Fitting a nanobody to a DUF4431 domain-containing protein

A surface that mixes charged and nonpolar side chains poses a double problem. A binder must cover the nonpolar groups while compensating the charges for any water it displaces. The site considered here, on the DUF4431 domain-containing protein of Morganella morganii, is such a surface, with an acidic helical segment beside strands bearing both hydrophobic and basic residues.

Target sequence: MTLTGTLKRVVFPGPPNYESVEEGDEPEPYWVLFTKAPLTCIKDSPDWGSNDQFQLIVRGDFYSKNQHYLNQQVSVTGEMFYAETGHHHTPVLIDVTAIKGVKVISPSDNH

Starting nanobody (VHH) sequence: EVQLVESGGGLVQPGGSLRLSCTASGMLSNIILTGWYRQAPGNQRELAATINSYGRTKYADSVKGRFTISRDKNTVYLQMNSLKPEDTAVYYCHLIDQIPSGILFEYWGQGTQVTVSS

In silico complex, binder last:
């Protein structure tokens, strides 16, 4: 599954209570792909069609190698799945296998 | 894009004072937490002081009674009194913004050097 959008570093509440960074819980940063619109082409998965934010699951040195993609339009390839743990902060996530940049050209869907 | 600009660092003698300021520019919605971290050579970055949107403050034990954090809109200040050589570090401004959808974004400044030396 390949998704295109803007890659952002987002903070979520972490230990000990997973409730509020303002009240003292540790900030937990994850990378999240923001698509321009909710996915409309995912058949038999309405939750994916209603989601425009996808937390990335990554391995190894992915963050250190790919810092230059933050705040950029990117194409992310991987396997999508539903949230399973308290560390999953979006309803649908992507288990990343590849990432590449997307060059900004005149939008093809510009009305 | 949000940018944090620190100022007020420099060289000072032990017992002296400095006032750091950090101004956030760009599109911010609701700064829920902001403050200062510091990193001395060879050490990990550590919390010095934070202030939340209700005005509640937290301080590292090593700076309590000597440092005072305050905030005025998009500017956060750190008043550092009775400075010691162990306060020598790069001080980083830190900010967490909550947009209307509830999403949190964090931002870091580039850092300002504070050197306490006789």
């Amino acid at each position: 599954m390949t998704l295109t959008g803007t890659l952002k570093r987002v903070v979520f509440p972490g230990p000990p209570n997973y409730e509020s960074v303002e009240e003292g819980d540790e900030p937990e940063p994850y990378w999240v792909l923001f698509t321009k619109a909710p996915l409309t082409c995912i058949k038999d998965s309405p939750d994916w069609g209603s989601n425009d934010q996808f937390q990335l699951i990554v391995r190894g040195d992915f963050y250190s190698k790919n810092q230059h993609y933050l705040n950029q339009q990117v194409s992310v390839t991987g396997e999508m799945f539903y949230a399973e743990t308290g560390h999953h902060h979006t309803p649908v996530l992507i288990d990343v296998t590849a990432i590449k940049g997307v060059k900004v050209i005149s939008p093809s869907d510009n009305h | 894009e949000v940018q944090l600009v620190e100022s007020g660092g420099g060289l000072v003698q032990p017992g002296g004072s400095l006032r750091l300021s950090c101004t956030a520019s760009g599109m911010l919605s609701n700064i829920i937490l902001t403050g200062w971290y510091r990193q001395a050579p060879g050490n990990q970055r550590e919390l010095a002081a934070t202030i939340n949107s209700y005005g509640r403050t937290k301080y590292a034990d090593s700076v309590k009674g000597r440092f005072t954090i305050s905030r005025d809109k998009n500017t956060v200040y750190l008043q550092m009194n009775s400075l010691k050589p162990e306060d020598t570090a790069v001080y980083y401004c830190h900010l967490i913004d909550q947009i209307p959808s509830g999403i949190l974004f964090e931002y870091w400044g580039q850092g300002t050097q504070v050197t306490v030396s006789s």

All structures and binding effects described here are computed, not measured. Numbering runs sequentially along each chain and follows no antibody scheme. Each step makes one mutation in the current lead, the best design up to that point.

1. Leu33Tyr alters a CDR1 residue that only grazes the target's Val21. The model reports essentially unaltered binding, and the starting design remains the current lead. The tyrosine rests against target Val21 and Pro27, but the binder loses a hydrogen bond from the Ser53 backbone to target Glu22 and a contact from Phe105 to target Phe34. Gains and losses may cancel.

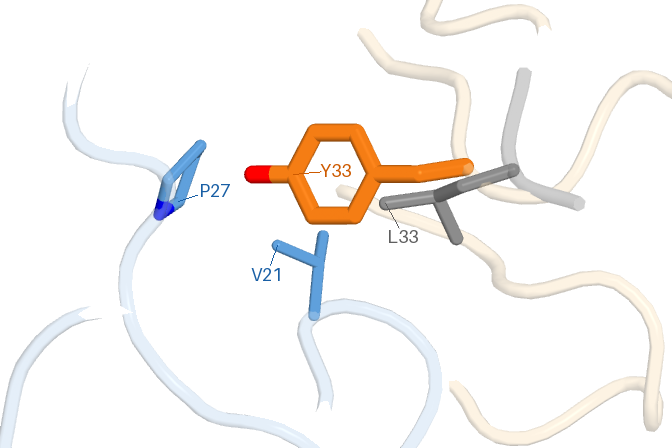
Leu33Tyr beside target Val21 and Pro27, with the old side chain in gray, the new one in orange and target residues in blue. Throughout, dashed lines are the polar contacts of just the one model drawn; a bond that most other predictions lack is treated as absent in the text.

2. Consider Ile103Leu in CDR3, where the isoleucine lies against target Val10 and Phe34. Predicted affinity is raised, and this variant becomes the current lead. Leucine keeps only the Phe34 contact, so added contact does not explain the gain. Moving the branch away from the backbone may let the loop sit more comfortably.

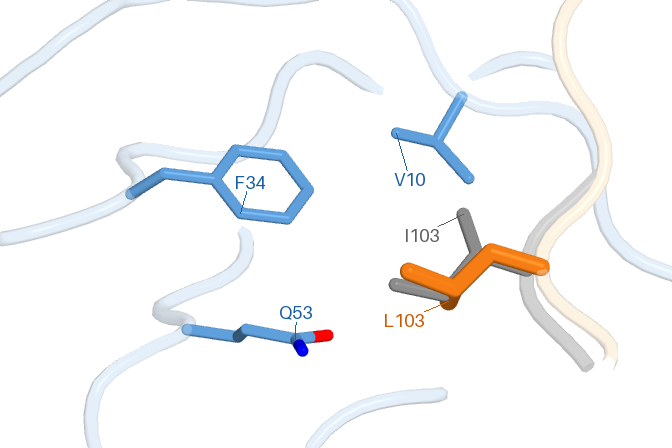
Ile103Leu with target Val10, Phe34 and Gln53.

3. Binder Leu104 touches target Val11 and Val21 and shares a backbone-to-backbone hydrogen bond with Val11. If Leu104Tyr is introduced, the predicted verdict is severe impairment, and leucine stays. The variant cannot be placed reliably on the target. A plausible inference is that the ring does not fit by the two valines while the backbones remain paired.

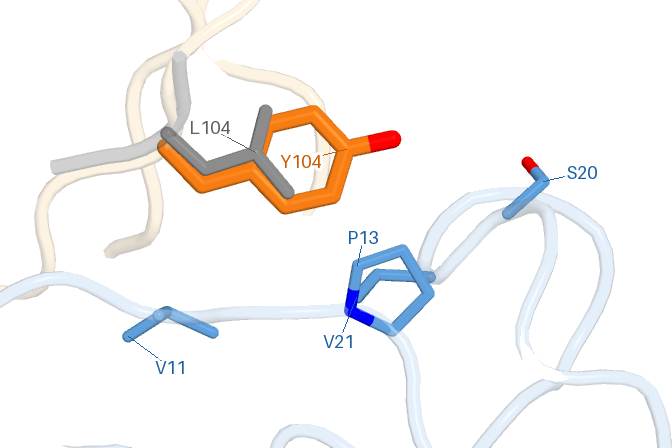
Leu104Tyr with target Val11, Pro13, Ser20 and Val21.

4. Ile32Arg replaces a CDR1 side chain that leans on target Glu22. With this mutation, the modeled association seems to hold, and the current lead is unchanged. Arginine keeps the contact and adds a salt bridge to Glu22, while binder Glu106 reaches target Arg9. The new ion pair may only repay the cost of desolvating and ordering the arginine.

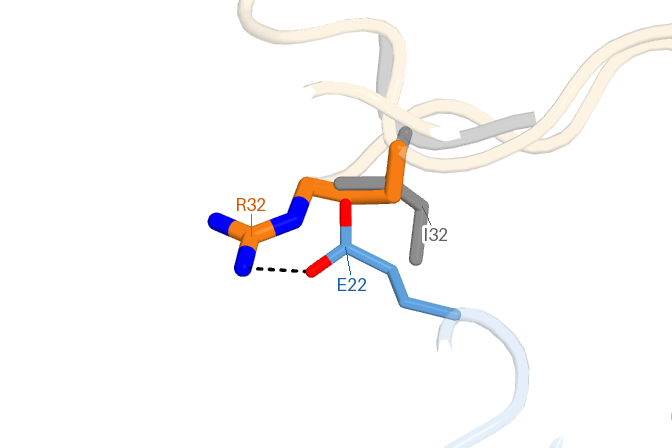
Ile32Arg with target Glu22.

5. Phe105Pro removes a CDR3 ring that lies across target Lys8, Val10 and Phe34. Modeling suggests that binding loosens greatly, and the mutation is dropped. No dependable complex emerges. Proline both removes the aromatic surface and constrains the backbone next to binder Leu104, and either effect could be responsible.

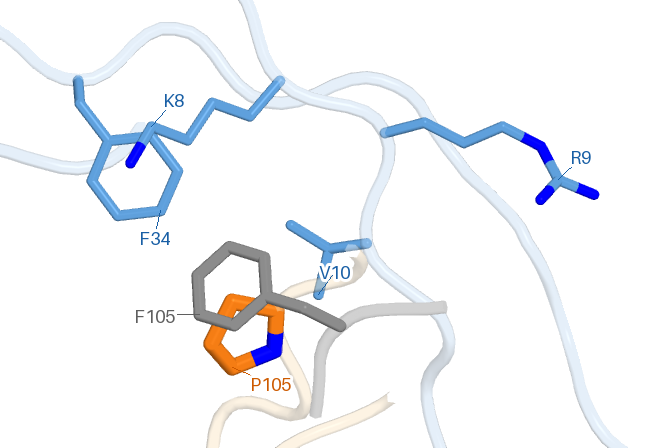
Phe105Pro with target Lys8, Arg9, Val10 and Phe34.

6. Ile96Lys changes a CDR3 residue in contact with target Pro27. Compared with the current lead, it produces far looser predicted binding, so isoleucine is retained. The binding geometry becomes uncertain, perhaps because a charged amine is costly to bury against a nonpolar proline ring.

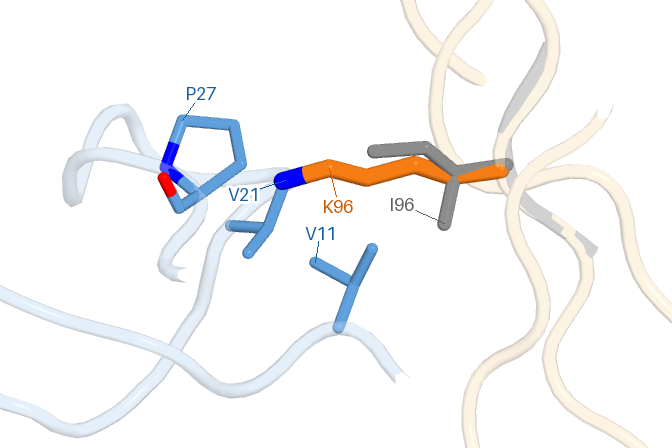
Ile96Lys, overlaid on the earlier design's pose, with target Val11, Val21 and Pro27.

7. Tyr54Phe takes the hydroxyl from a CDR2 ring that rests on target Glu22. Computed binding is about the same, and the current lead stands. Phenylalanine makes the same contact, which suggests that the hydroxyl contributes little.

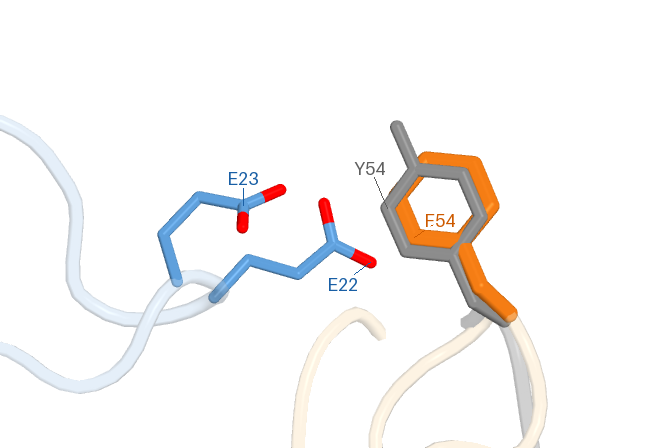
Tyr54Phe with target Glu22 and Glu23.

8. Consider Ile32His, again at the isoleucine that touches target Glu22. Predicted affinity is sharply lowered, and the mutation is discarded. There is no trustworthy placement from which to read a cause. Since arginine is tolerated, polarity alone is an unlikely reason, but a rigid ring may fit poorly where an aliphatic chain can adapt.

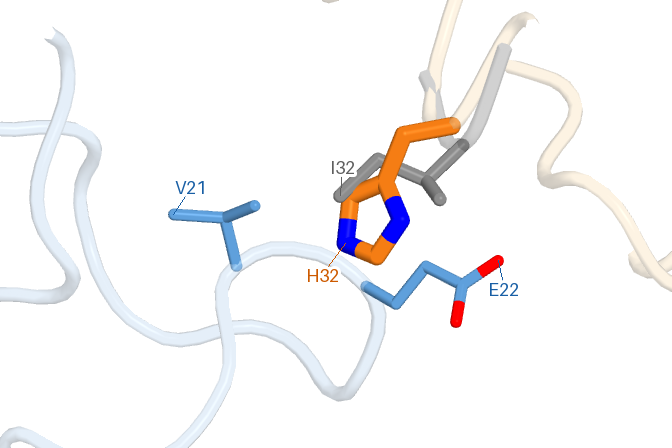
Ile32His with target Val21 and Glu22.

9. Leu104Thr shortens the residue that pairs with the backbone of target Val11 and touches both Val11 and Val21. The computed verdict is a large impairment, and leucine again stays. The model finds no convincing bound arrangement. With both a larger ring and a smaller polar side chain disfavored, the position appears to depend on leucine's shape and nonpolar character.

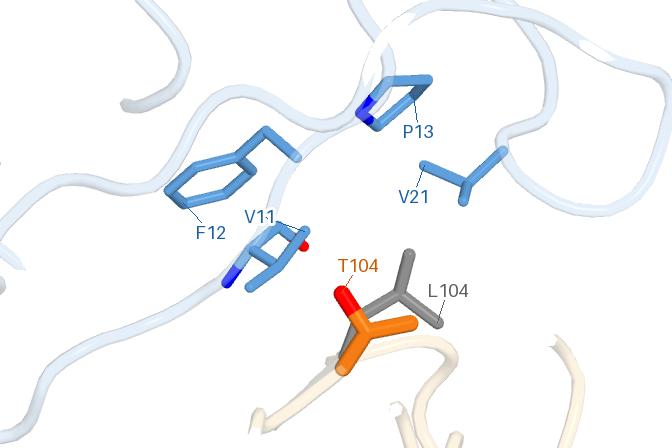
Leu104Thr with target Val11, Phe12, Pro13 and Val21.

10. Tyr54Lys exchanges the ring lying on target Glu22 for a flexible cation. With this mutation, the modeled association seems to improve, and Lys54 joins Leu103 in the current lead. The lysine gives up the Glu22 contact and forms a salt bridge with target Glu23. Complementary charge probably serves this acidic patch better than either aromatic ring does.

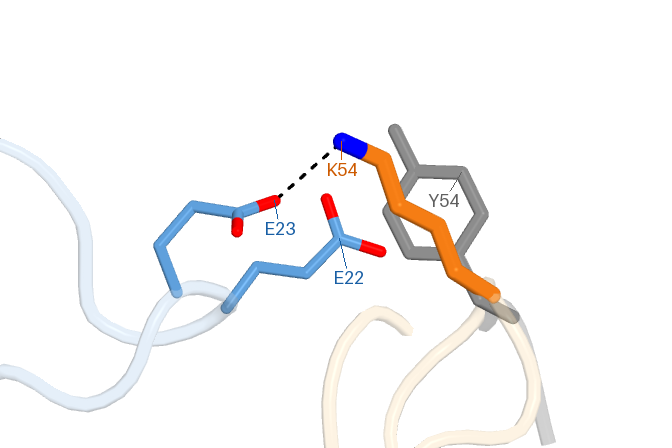
Tyr54Lys with target Glu22 and Glu23.

11. Leu33Phe enlarges a side chain that, in the current lead, sits against target Val21. The modeled complex suggests much looser binding, so leucine is kept. Phenylalanine still touches Val21, but the backbone of binder Ser53 loses its hydrogen bond to target Glu22. Tyrosine loses that same bond in the starting design without a clear penalty, so the contacts alone do not explain the difference.

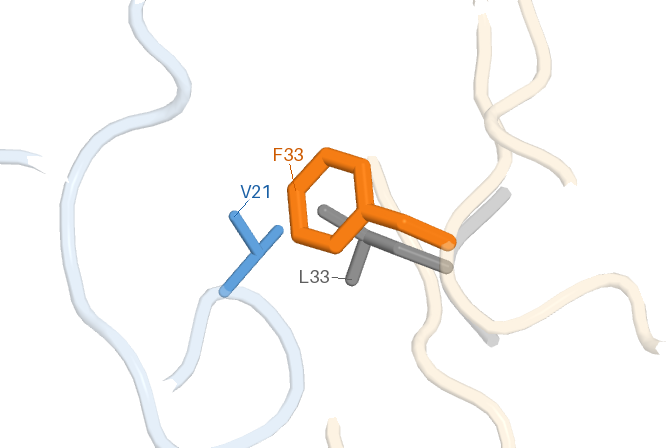
Leu33Phe with target Val21.

12. Leu103Ile restores the original residue where leucine now touches target Phe34. It produces looser predicted binding than the current lead and is not adopted. Isoleucine regains target Val10 while keeping Phe34. The result agrees with step 2 and suggests that side-chain shape matters more here than an extra contact.

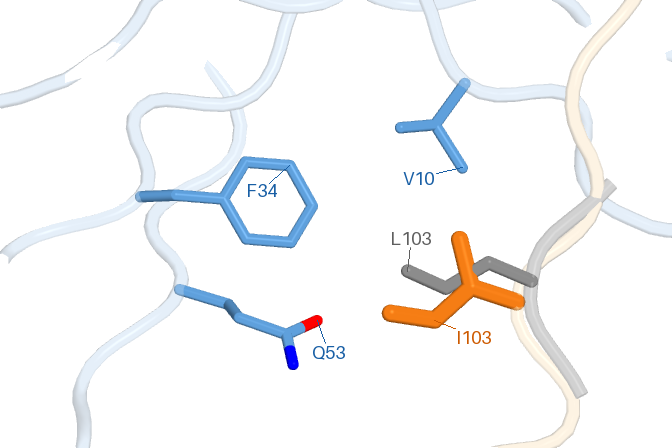
Leu103Ile with target Val10, Phe34 and Gln53.

13. Arg56Lys alters a CDR2 residue that forms a salt bridge with target Glu23. The model returns roughly unaltered binding, and arginine remains. The new lysine makes no persistent contact with the target. The lost bridge may be dispensable because binder Lys54 already pairs with the same glutamate.

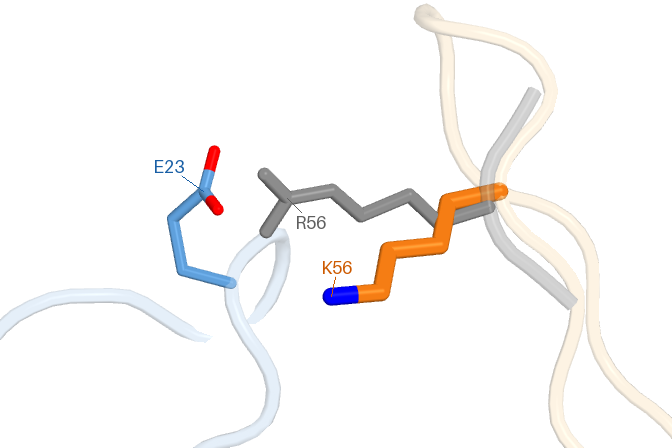
Arg56Lys with target Glu23.

14. Consider Glu106Asp in CDR3, where the glutamate forms a salt bridge with target Arg9 and touches target Val11. Predicted affinity is raised, and the mutation enters the current lead. Aspartate makes the same contacts, which leaves the cause open. Its shorter chain may sacrifice less freedom of motion in forming the ion pair.

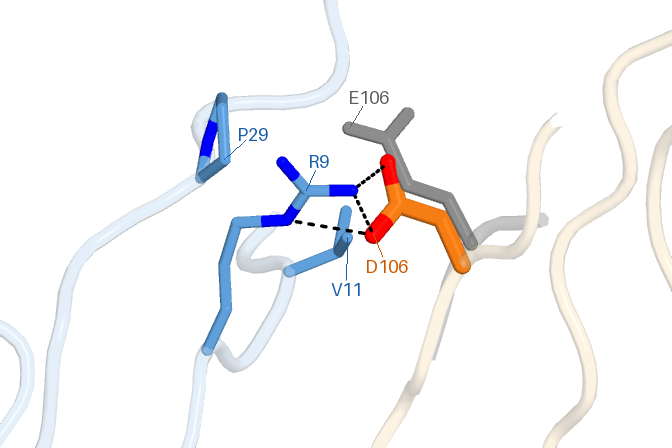
Glu106Asp with target Arg9, Val11 and Pro29.

15. In CDR2, Asn52 rests on target Glu22 and hydrogen bonds to its backbone. If Asn52Ser is introduced, the expected verdict is no appreciable change, and asparagine stays. Serine scarcely reaches Glu22, but binder Lys54 settles against target Glu22 and Glu23, and binder Ile96 meets target Val11. These adjustments may offset the lost bond.

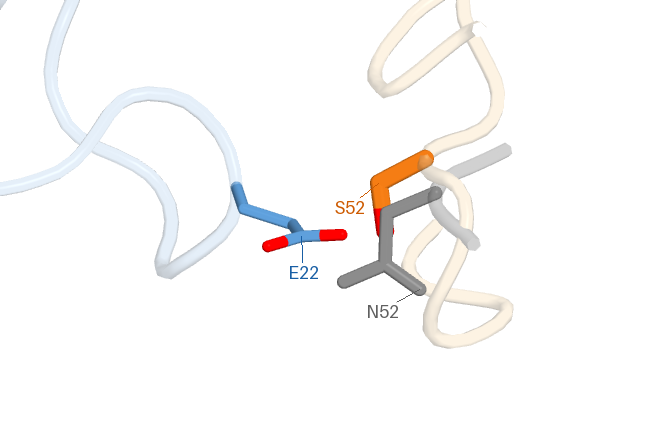
Asn52Ser with target Glu22.

16. Ser53Gly removes the side chain of a CDR2 residue that hydrogen bonds to target Glu22. It produces about equivalent predicted binding and is not carried forward. Glycine bonds to Glu22 through its backbone, which may make the serine hydroxyl unnecessary.

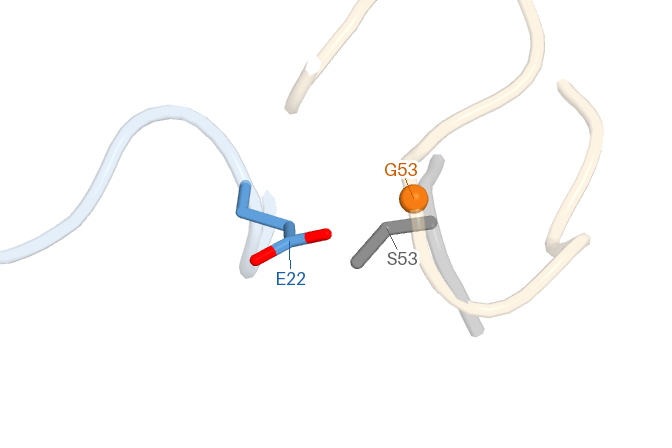
Ser53Gly with target Glu22.

The best design overall is the lead from step 14, which carries Tyr54Lys, Ile103Leu and Glu106Asp. It is predicted to bind far better than the starting nanobody, and its interface is modeled with confidence.

Final sequence: EVQLVESGGGLVQPGGSLRLSCTASGMLSNIILTGWYRQAPGNQRELAATINSKGRTKYADSVKGRFTISRDKNTVYLQMNSLKPEDTAVYYCHLIDQIPSGLLFDYWGQGTQVTVSS

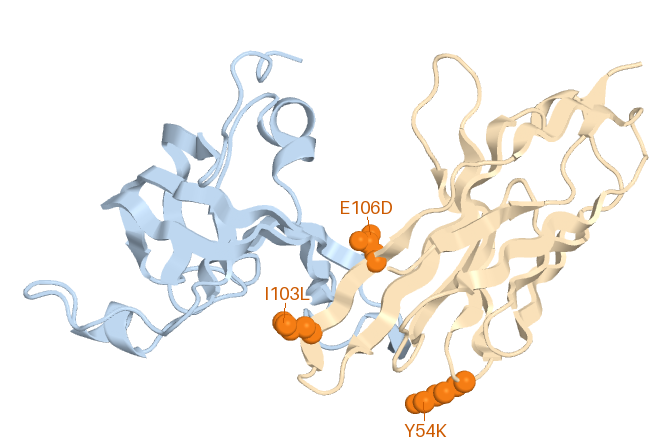
The whole final complex, with the target in pale blue, the binder in pale orange and the side chains that differ from the start as orange spheres.

Against this target, the predictions favor a closely fitted, largely nonpolar CDR3. Binder Leu104 pairs with the backbone of target Val11 and covers Val11 and Val21, while Phe105 lies on target Lys8 and Val10, and Ile96 meets target Pro27. Small differences in shape count: leucine is preferred to isoleucine at binder position 103, against target Phe34, and aspartate to glutamate at 106, opposite target Arg9.

At the acidic helical segment, the predictions favor lysine over an aromatic ring at binder position 54, paired with target Glu23. Binder positions 52, 53 and 56 each tolerate the smaller residue tried, and an added salt bridge from position 32 brings no clear benefit. In CDR1, aliphatic Ile32 and Leu33 suffice against target Glu22 and Val21.

The binder changes to avoid, on these predictions, are lysine at 96, tyrosine or threonine at 104, proline at 105, histidine at 32 and phenylalanine at 33. The favored binder preserves its nonpolar fit and meets target Arg9 and Glu23 with opposite charges of suitable reach.